# Fitting a minibinder to a histidine triad protein

The surface covered by this 78-residue minibinder combines proline-rich loops with short stretches of helix, where arginines lie among tyrosines and aspartates. It belongs to the target, a histidine triad (HIT) protein from Actinomycetes. All structures and binding outcomes here come from computation, not measurement.

Target sequence: MHHHEPADYHCPFCHLTPDREPDVVYRDERVFALICPQWWPRNAGHLLIVPLAHHENLYDLPTADGHAVFDATRTLARAMRTAYDCAGVSTRQHNEPAGDQHVWHFHQHLFPRYPGDDLYATPPQPDRLPADRRHAYAERLRAALTA

Starting binder: VKELERELARVQAENQVTRDKIDAVIDQVMEAHKRGGPKAIEEKKRLYAEAVRLEAIPFAQIDIIKALRKQIAELRAA

This is the structural model for those sequences.
Amino acid sequence: MHHHEPADYHCPFCHLTPDREPDVVYRDERVFALICPQWWPRNAGHLLIVPLAHHENLYDLPTADGHAVFDATRTLARAMRTAYDCAGVSTRQHNEPAGDQHVWHFHQHLFPRYPGDDLYATPPQPDRLPADRRHAYAERLRAALTA
Amino acid sequence: VKELERELARVQAENQVTRDKIDAVIDQVMEAHKRGGPKAIEEKKRLYAEAVRLEAIPFAQIDIIKALRKQIAELRAA
């Protein structure tokens, strides 16, 4: 049993309209990406890369959606390096409660990285990054994607 | 070129210092969050606002860093 989604689960990604979301910076036929509202203190403006189709985890993800996520990750990582002038990027993907999954729709994090940022030992702070700050990051990424 | 490279290094070091300050303020937000109660909620609000103010500084420094890199590249090409 690899499913933990409750029967009455209201999926936050399935109830987004990506074309109408100011935080969304990328969309193709299979995936979209948005500025994550959660704030890791030194890594503001990180992305979530999300398949449009609802699949709970990595094990259930169809190959075509996995390829689309990876392709988008490559494109967005290059844009992020330019847009944020970060020193590197890291990806994280979580499966099941023991793997730190809390939203039951597959998604990949893409973090801007800076020397000494201690990402893996630092929890997100309890309040969200404000919308105007997220929109500023989104605008930089959109500019880098169209350059 | 050496002067611009020193300035670039200085701005990059300031960027890192500010990012460290943000992390320290967020640690205090987390501590206030855990305590709870009316005084801790007010402290958390103040610290959160400070973290948001500080976060904007490294974001603005991106433009400074890019401009310095462009100037250095132009001088090396000349």
């Amino acid at each position: 049993m690899h499913h933990h989604e409750p029967a009455d689960y209201h999926c936050p990604f399935c109830h987004l309209t990506p074309d109408r979301e100011p935080d969304v910076v990328y969309r193709d036929e299979r995936v979209f990406a948005l500025i994550c509202p959660q704030w890791w203190p030194r890594n503001a403006g990180h992305l979530l890369i999300v398949p449009l189709a609802h699949h709970e985890n990595l094990y259930d993800l169809p190959t075509a959606d996995g390829h689309a996520v990876f392709d988008a990750t490559r494109t967005l990582a290059r844009a992020m390096r330019t847009a944020y002038d970060c020193a590197g990027v890291s990806t994280r993907q979580h499966n099941e409660p023991a793997g730190d999954q809390h939203v039951w729709h597959f998604h990949q994090h893409l973090f801007p990285r800076y020397p000494g940022d201690d990402l893996y030992a630092t929890p997100p702070q309890p309040d969200r990054l404000p919308a105007d700050r997220r929109h500023a990051y989104a605008e930089r990424l959109r500019a880098a994607l169209t350059a | 070129v050496k002067e611009l490279e020193r300035e670039l290094a200085r701005v990059q070091a300031e960027n890192q210092v500010t990012r460290d300050k943000i992390d320290a303020v967020i640690d205090q937000v987390m501590e206030a969050h855990k305590r709870g109660g009316p005084k801790a909620i007010e402290e958390k609000k103040r610290l959160y606002a400070e973290a948001v103010r500080l976060e904007a500084i490294p974001f603005a420094q991106i433009d400074i860093i890019k401009a310095l890199r462009k100037q250095i590249a132009e001088l090396r090409a000349a």

Binder helix 1 runs along the target loops containing P41, R42, Y114, Q125 and P126. Helix 2 reaches target Y84, D85 and the stretch from D127 to R140. Every substitution is in the binder, and each mutant is built on and compared with the baseline, the best design so far.

## Mutant 1

Problem: What does M30F do in helix 1?

Solution: Predicted binding is weaker. Like methionine, the ring rests against target Q125 and P126, and it also reaches P123. These contacts do not explain the loss. The starting design remains the baseline.

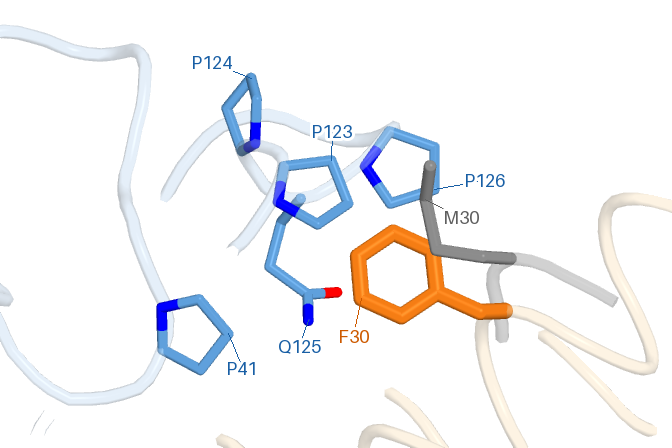
M30F near target P123, Q125 and P126, with the old side chain gray, the new one orange and target residues blue. Throughout, dashed lines are the polar contacts of just the one model drawn; the text goes by what most predictions agree on, which may be fewer bonds.

## Mutant 2

Problem: How does H33Y, further along helix 1, fare?

Solution: Predicted binding is about the same. Histidine lies against target P126, whereas tyrosine lies against Q125, apparently an even trade. The baseline stays.

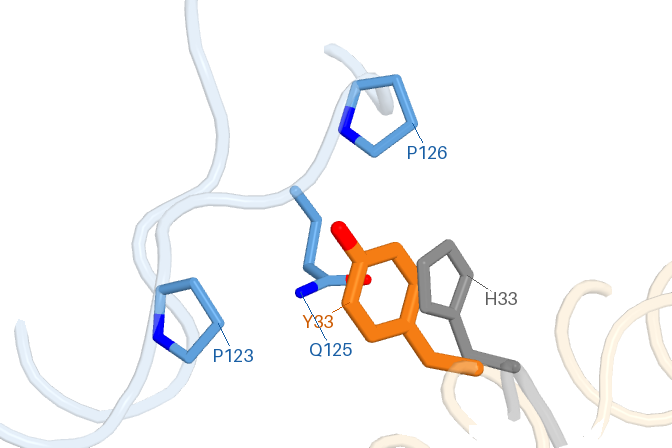
H33Y near target Q125 and P126, with the old binder laid onto the new pose.

## Mutant 3

Problem: What follows from I26E in helix 1?

Solution: Predicted binding is stronger, and this mutant becomes the baseline. Isoleucine only nestles against target P41 and Q125. Glutamate keeps the P41 contact, hydrogen-bonds to Q125 and forms a salt bridge with target R133. An acid probably suits this pocket because it gives those polar groups a partner, which a hydrocarbon cannot.

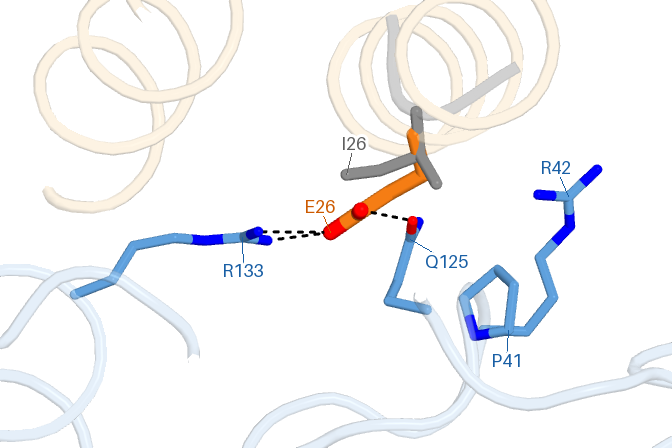
I26E near target P41, Q125 and R133, with the old binder laid onto the new pose.

## Mutant 4

Problem: What do D23H and D27E in helix 1 do alongside E55D in helix 2?

Solution: Predicted binding hardly moves, so the baseline stays. H23 trades a salt bridge with target R42 for a hydrogen bond, while position 27 keeps its own bridge to R42. The shorter D55 still pairs with target R133 and Y137, so most of the polar network survives.

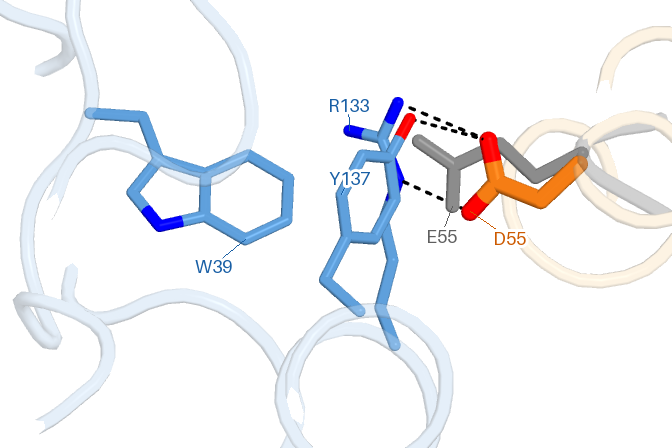
E55D near target W39, R133 and Y137.

## Mutant 5

Problem: How do E26K in helix 1 and K44H and R69K in helix 2 fare together?

Solution: Predicted binding is far weaker, and the baseline stands. K26 loses the links to target R133 and Q125 and hydrogen-bonds to the P41 backbone. H44 replaces a salt bridge to target D127 with hydrogen bonds, while K69 still pairs with target D85. A positive charge near R133 is a plausible culprit, though it is not tested alone.

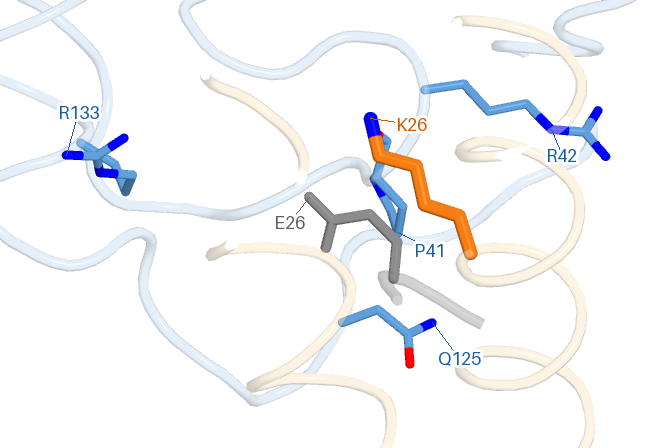
E26K near target P41, R42, Q125 and R133.

## Mutant 6

Problem: What comes of E26D in helix 1 with A51L and E55D in helix 2?

Solution: The trio gives stronger predicted binding and becomes the baseline. Both aspartates keep their salt bridges to target R133, although D26 gives up P41 and Q125. Leucine offers more nonpolar surface than alanine against that same arginine. The three may fit around it more snugly, but none can take sole credit.

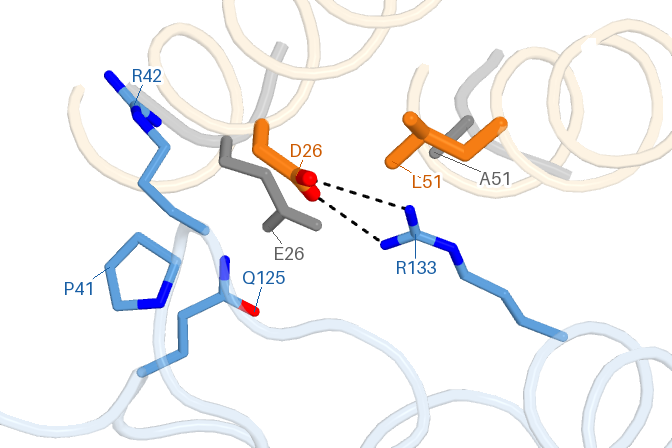
E26D and A51L near target P41, Q125 and R133.

## Mutant 7

Problem: What happens with D23A, D26N and M30Q, all in helix 1?

Solution: Predicted binding weakens, and the baseline holds. The salt bridges from position 23 to target R42 and from 26 to target R133 vanish. N26 hydrogen-bonds to target P41 and Q125, and Q30 leaves Q125 and P126 for the target P124 backbone. These neutral bonds seem not to repay the lost charge pairs and packing.

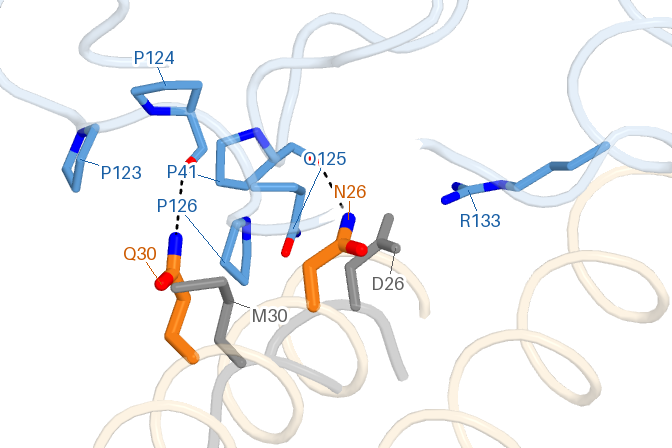
D26N and M30Q near target P41, P124, Q125 and R133.

## Mutant 8

Problem: Does V29A in helix 1 matter?

Solution: Predicted binding is essentially unchanged, as is the baseline. Neither valine nor alanine makes lasting contact with the target here, so there is probably little to lose.

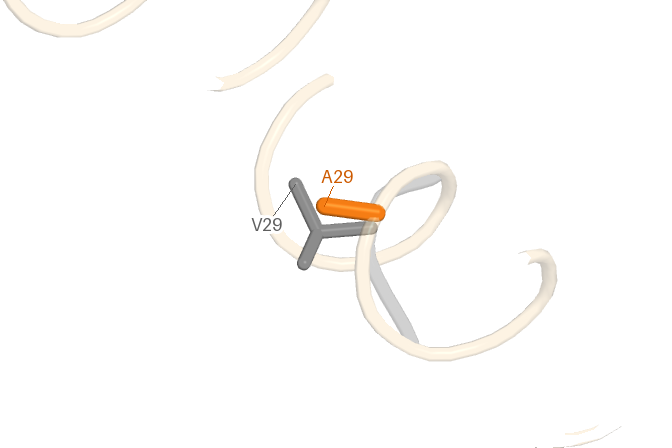
V29A, with no target residue close enough to be drawn.

## Mutant 9

Problem: What results from D26E and M30F in helix 1 with K66L in helix 2?

Solution: Predicted binding stays level, and the baseline is kept. E26 retains target R133 and regains P41 and Q125, while F30 meets target P123 and P126. L66 removes a positive charge near target R140 and touches T82. Relieving that repulsion brings no net gain in this combination.

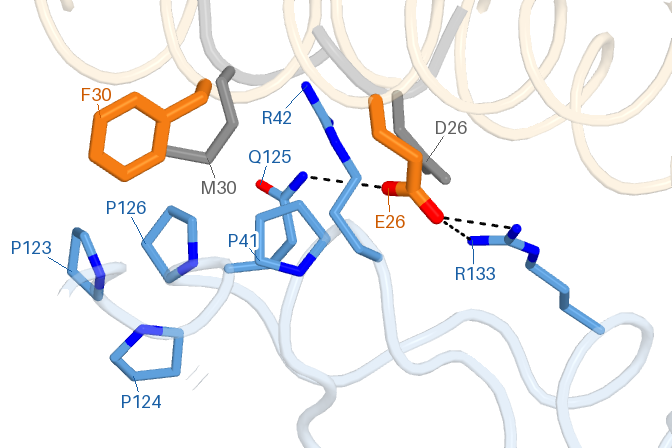
D26E and M30F near target P41, P123, Q125, P126 and R133.

## Mutant 10

Problem: How do D26E, M30F and H33Y combine in helix 1?

Solution: Predicted binding matches that of the baseline, which stays. E26 keeps the bridge to target R133, and both new rings lie against target P126, as their predecessors do. The penalty of M30F in mutant 1 is not evident here, so it may depend on context.

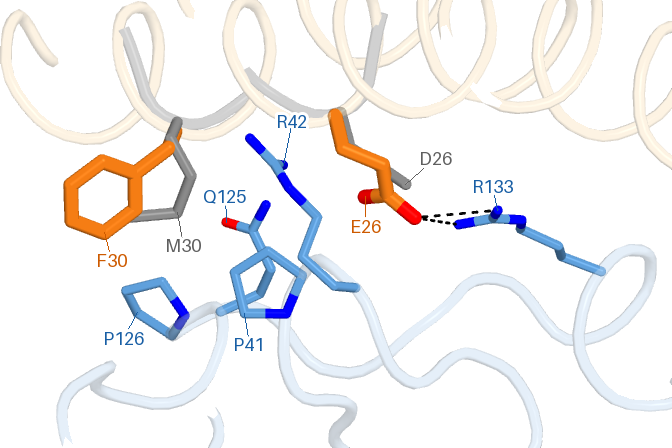
D26E and M30F near target Q125, P126 and R133.

## Mutant 11

Problem: What does D26E do alone?

Solution: There is no clear change in predicted binding, and D26 stays. Glutamate adds contacts with target P41 and Q125, but both acids reach R133. Charge therefore seems to matter more than length, and shortening this residue is unlikely to explain the gain in mutant 6.

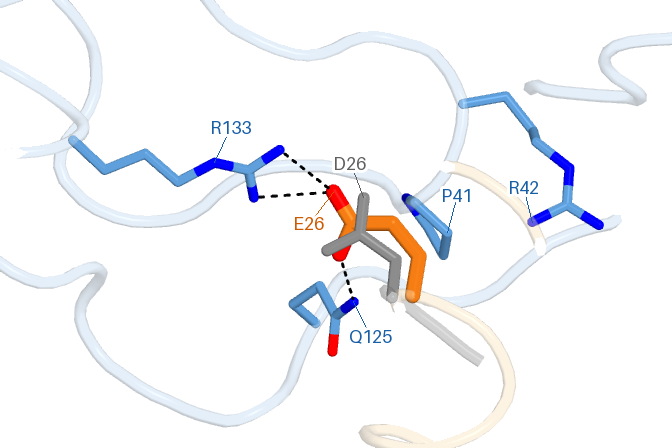
D26E near target P41, Q125 and R133.

## Mutant 12

Problem: What does H33Y do on the present baseline?

Solution: Predicted binding is again about equal, and H33 stays. Both rings rest on target P126, and the larger one finds no new partner.

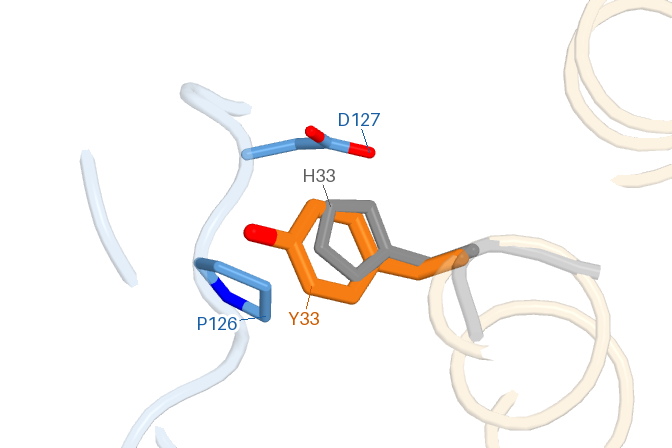
H33Y near target P126 and D127.

## Mutant 13

Problem: What is the effect of D23N in helix 1?

Solution: Predicted binding holds steady, leaving the baseline in place. Asparagine loses the salt bridge to target R42 but still lies against it. That bridge appears dispensable, perhaps because binder D27 also pairs with R42.

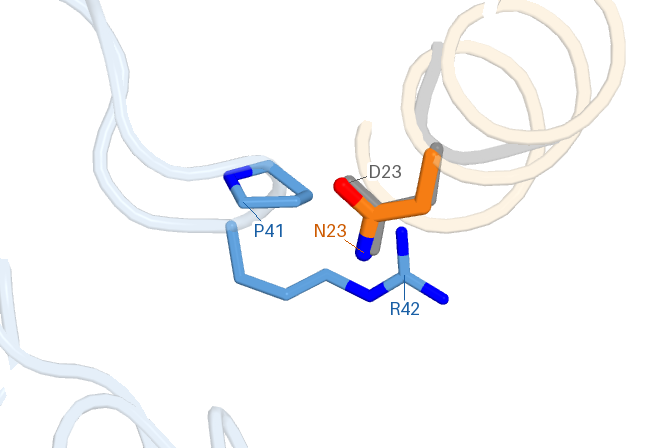
D23N near target P41 and R42.

## Mutant 14

Problem: How does helix 2 respond to Y48R, L51Y and F59Q?

Solution: This mutant has weaker predicted binding and is set aside. Q59 keeps target Y137 but loses phenylalanine's contacts with Y84 and R140. R48 keeps target P130 and gains W39, while Y51 leaves target R133 for W39, P41 and L129. Binder D26 also switches from R133 to R42, and binder R19 loses its hydrogen bonds, so the damage may be spread across both helices.

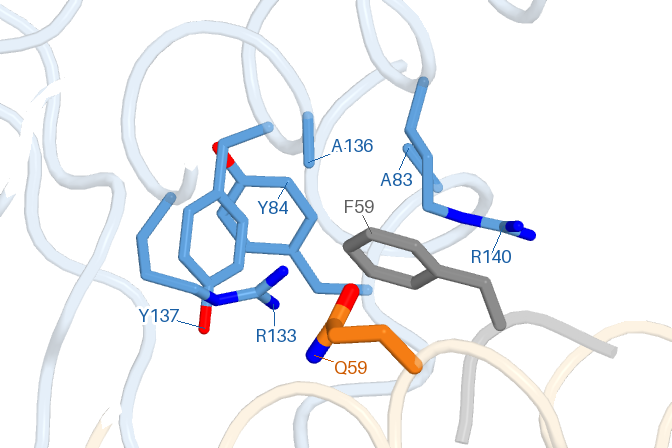
F59Q near target Y84, Y137 and R140.

## Mutant 15

Problem: What do R19Y in helix 1 and Y48F and D55L in helix 2 produce?

Solution: Predicted binding is much weaker, so the baseline remains. R19 hydrogen-bonds to target Y114 and the Y84 backbone, whereas Y19 finds no stable partner. L55 touches target Y137 but cannot hydrogen-bond to it or pair with R133. F48 keeps target P130 and loses L129. The missing polar links are a likely cause, though their shares are unknown.

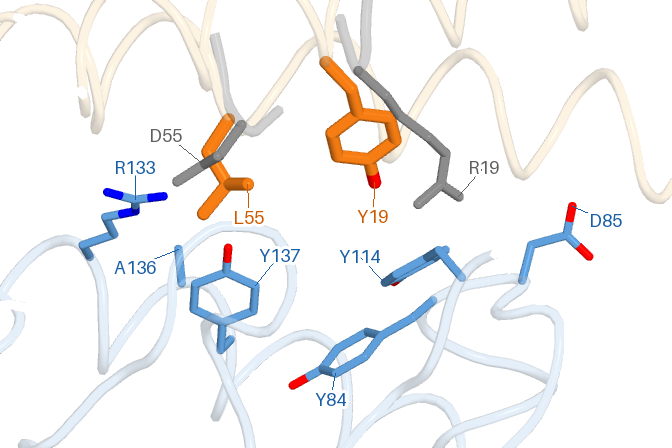
D55L and R19Y near target Y84, Y114, R133 and Y137.

## Mutant 16

Problem: What happens with R19L and D27Q in helix 1 and F59R in helix 2?

Solution: Predicted binding is far weaker, and the baseline stays. The binder cannot be placed reliably, so its new contacts are unknown. On chemical grounds, L19 cannot make arginine's hydrogen bonds, Q27 cannot form a salt bridge with target R42, and R59 might repel target R140.

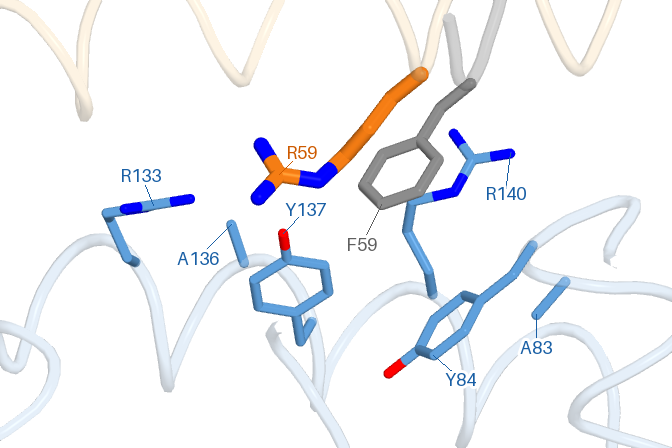
F59R near target Y84, Y137 and R140.

## Mutant 17

Problem: How does D55S in helix 2 fare?

Solution: Predicted binding is about the same, and D55 stays. Serine only grazes target R133 and A136, giving up the salt bridge to R133 and the hydrogen bond to Y137. Those links appear optional, which shifts suspicion in mutant 15 toward position 19, although leucine at 55 could carry its own cost.

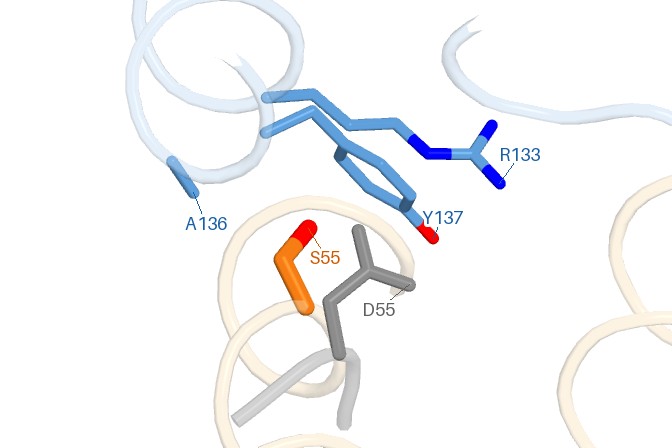
D55S near target R133, A136 and Y137.

## Mutant 18

Problem: What follows from R19W in helix 1 with F59L and I65N in helix 2?

Solution: The result is much weaker predicted binding, and the baseline stands. W19 abandons target Y84 and Y114 for R42. L59 keeps Y137 but loses Y84 and R140, while position 65 only brushes target D85 either way. Binder D26 and D27 also lose their salt bridges, suggesting that the changes at 19 and 59 may unseat the wider interface.

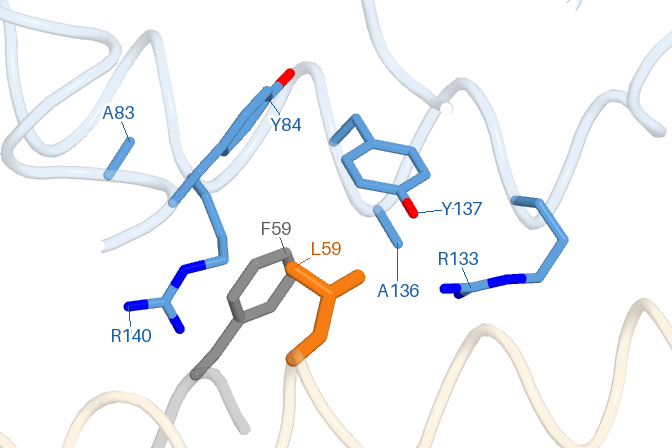
F59L near target Y84, Y137 and R140.

## The best design

Mutant 6 is the best overall, carrying I26D, A51L and E55D relative to the start. Its predicted binding is far stronger than the starting design's, and its interface is modelled with confidence.

Final binder: VKELERELARVQAENQVTRDKIDAVDDQVMEAHKRGGPKAIEEKKRLYAELVRLDAIPFAQIDIIKALRKQIAELRAA

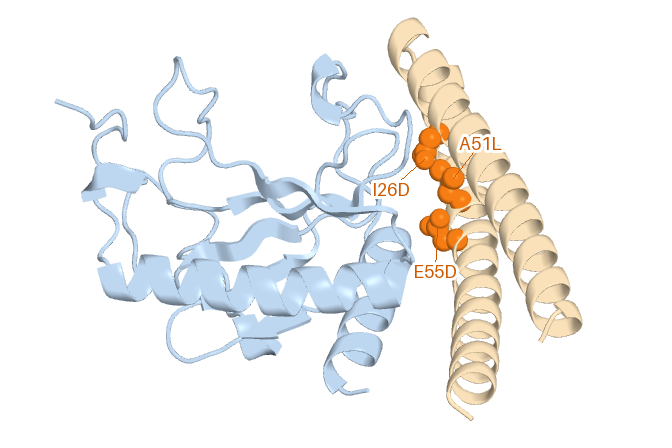
The final complex, with the target pale blue, the binder pale orange and side chains that differ from the start as orange spheres.

## What this target wants

The predictions most clearly favor an acid at binder position 26, either aspartate or glutamate, paired with target R133. They also favor L51 and D55 around that arginine as part of a combination, although serine serves at 55.

R19, hydrogen-bonded to target Y84 and Y114, and F59, set among target Y84, Y137 and R140, look like anchors. Every mutant replacing either has weaker predicted binding, though none changes them alone. The modelled interface also uses M30 and Y48 against target prolines, and salt bridges from D27, K44, D63 and R69 to target R42, D127, R140 and D85, respectively.

Positions 23, 29 and 33 tolerate some change. The predictions argue against a neutral or positive side chain at 26, against trading R19 for a hydrophobic or aromatic residue, and against removing the ring at 59.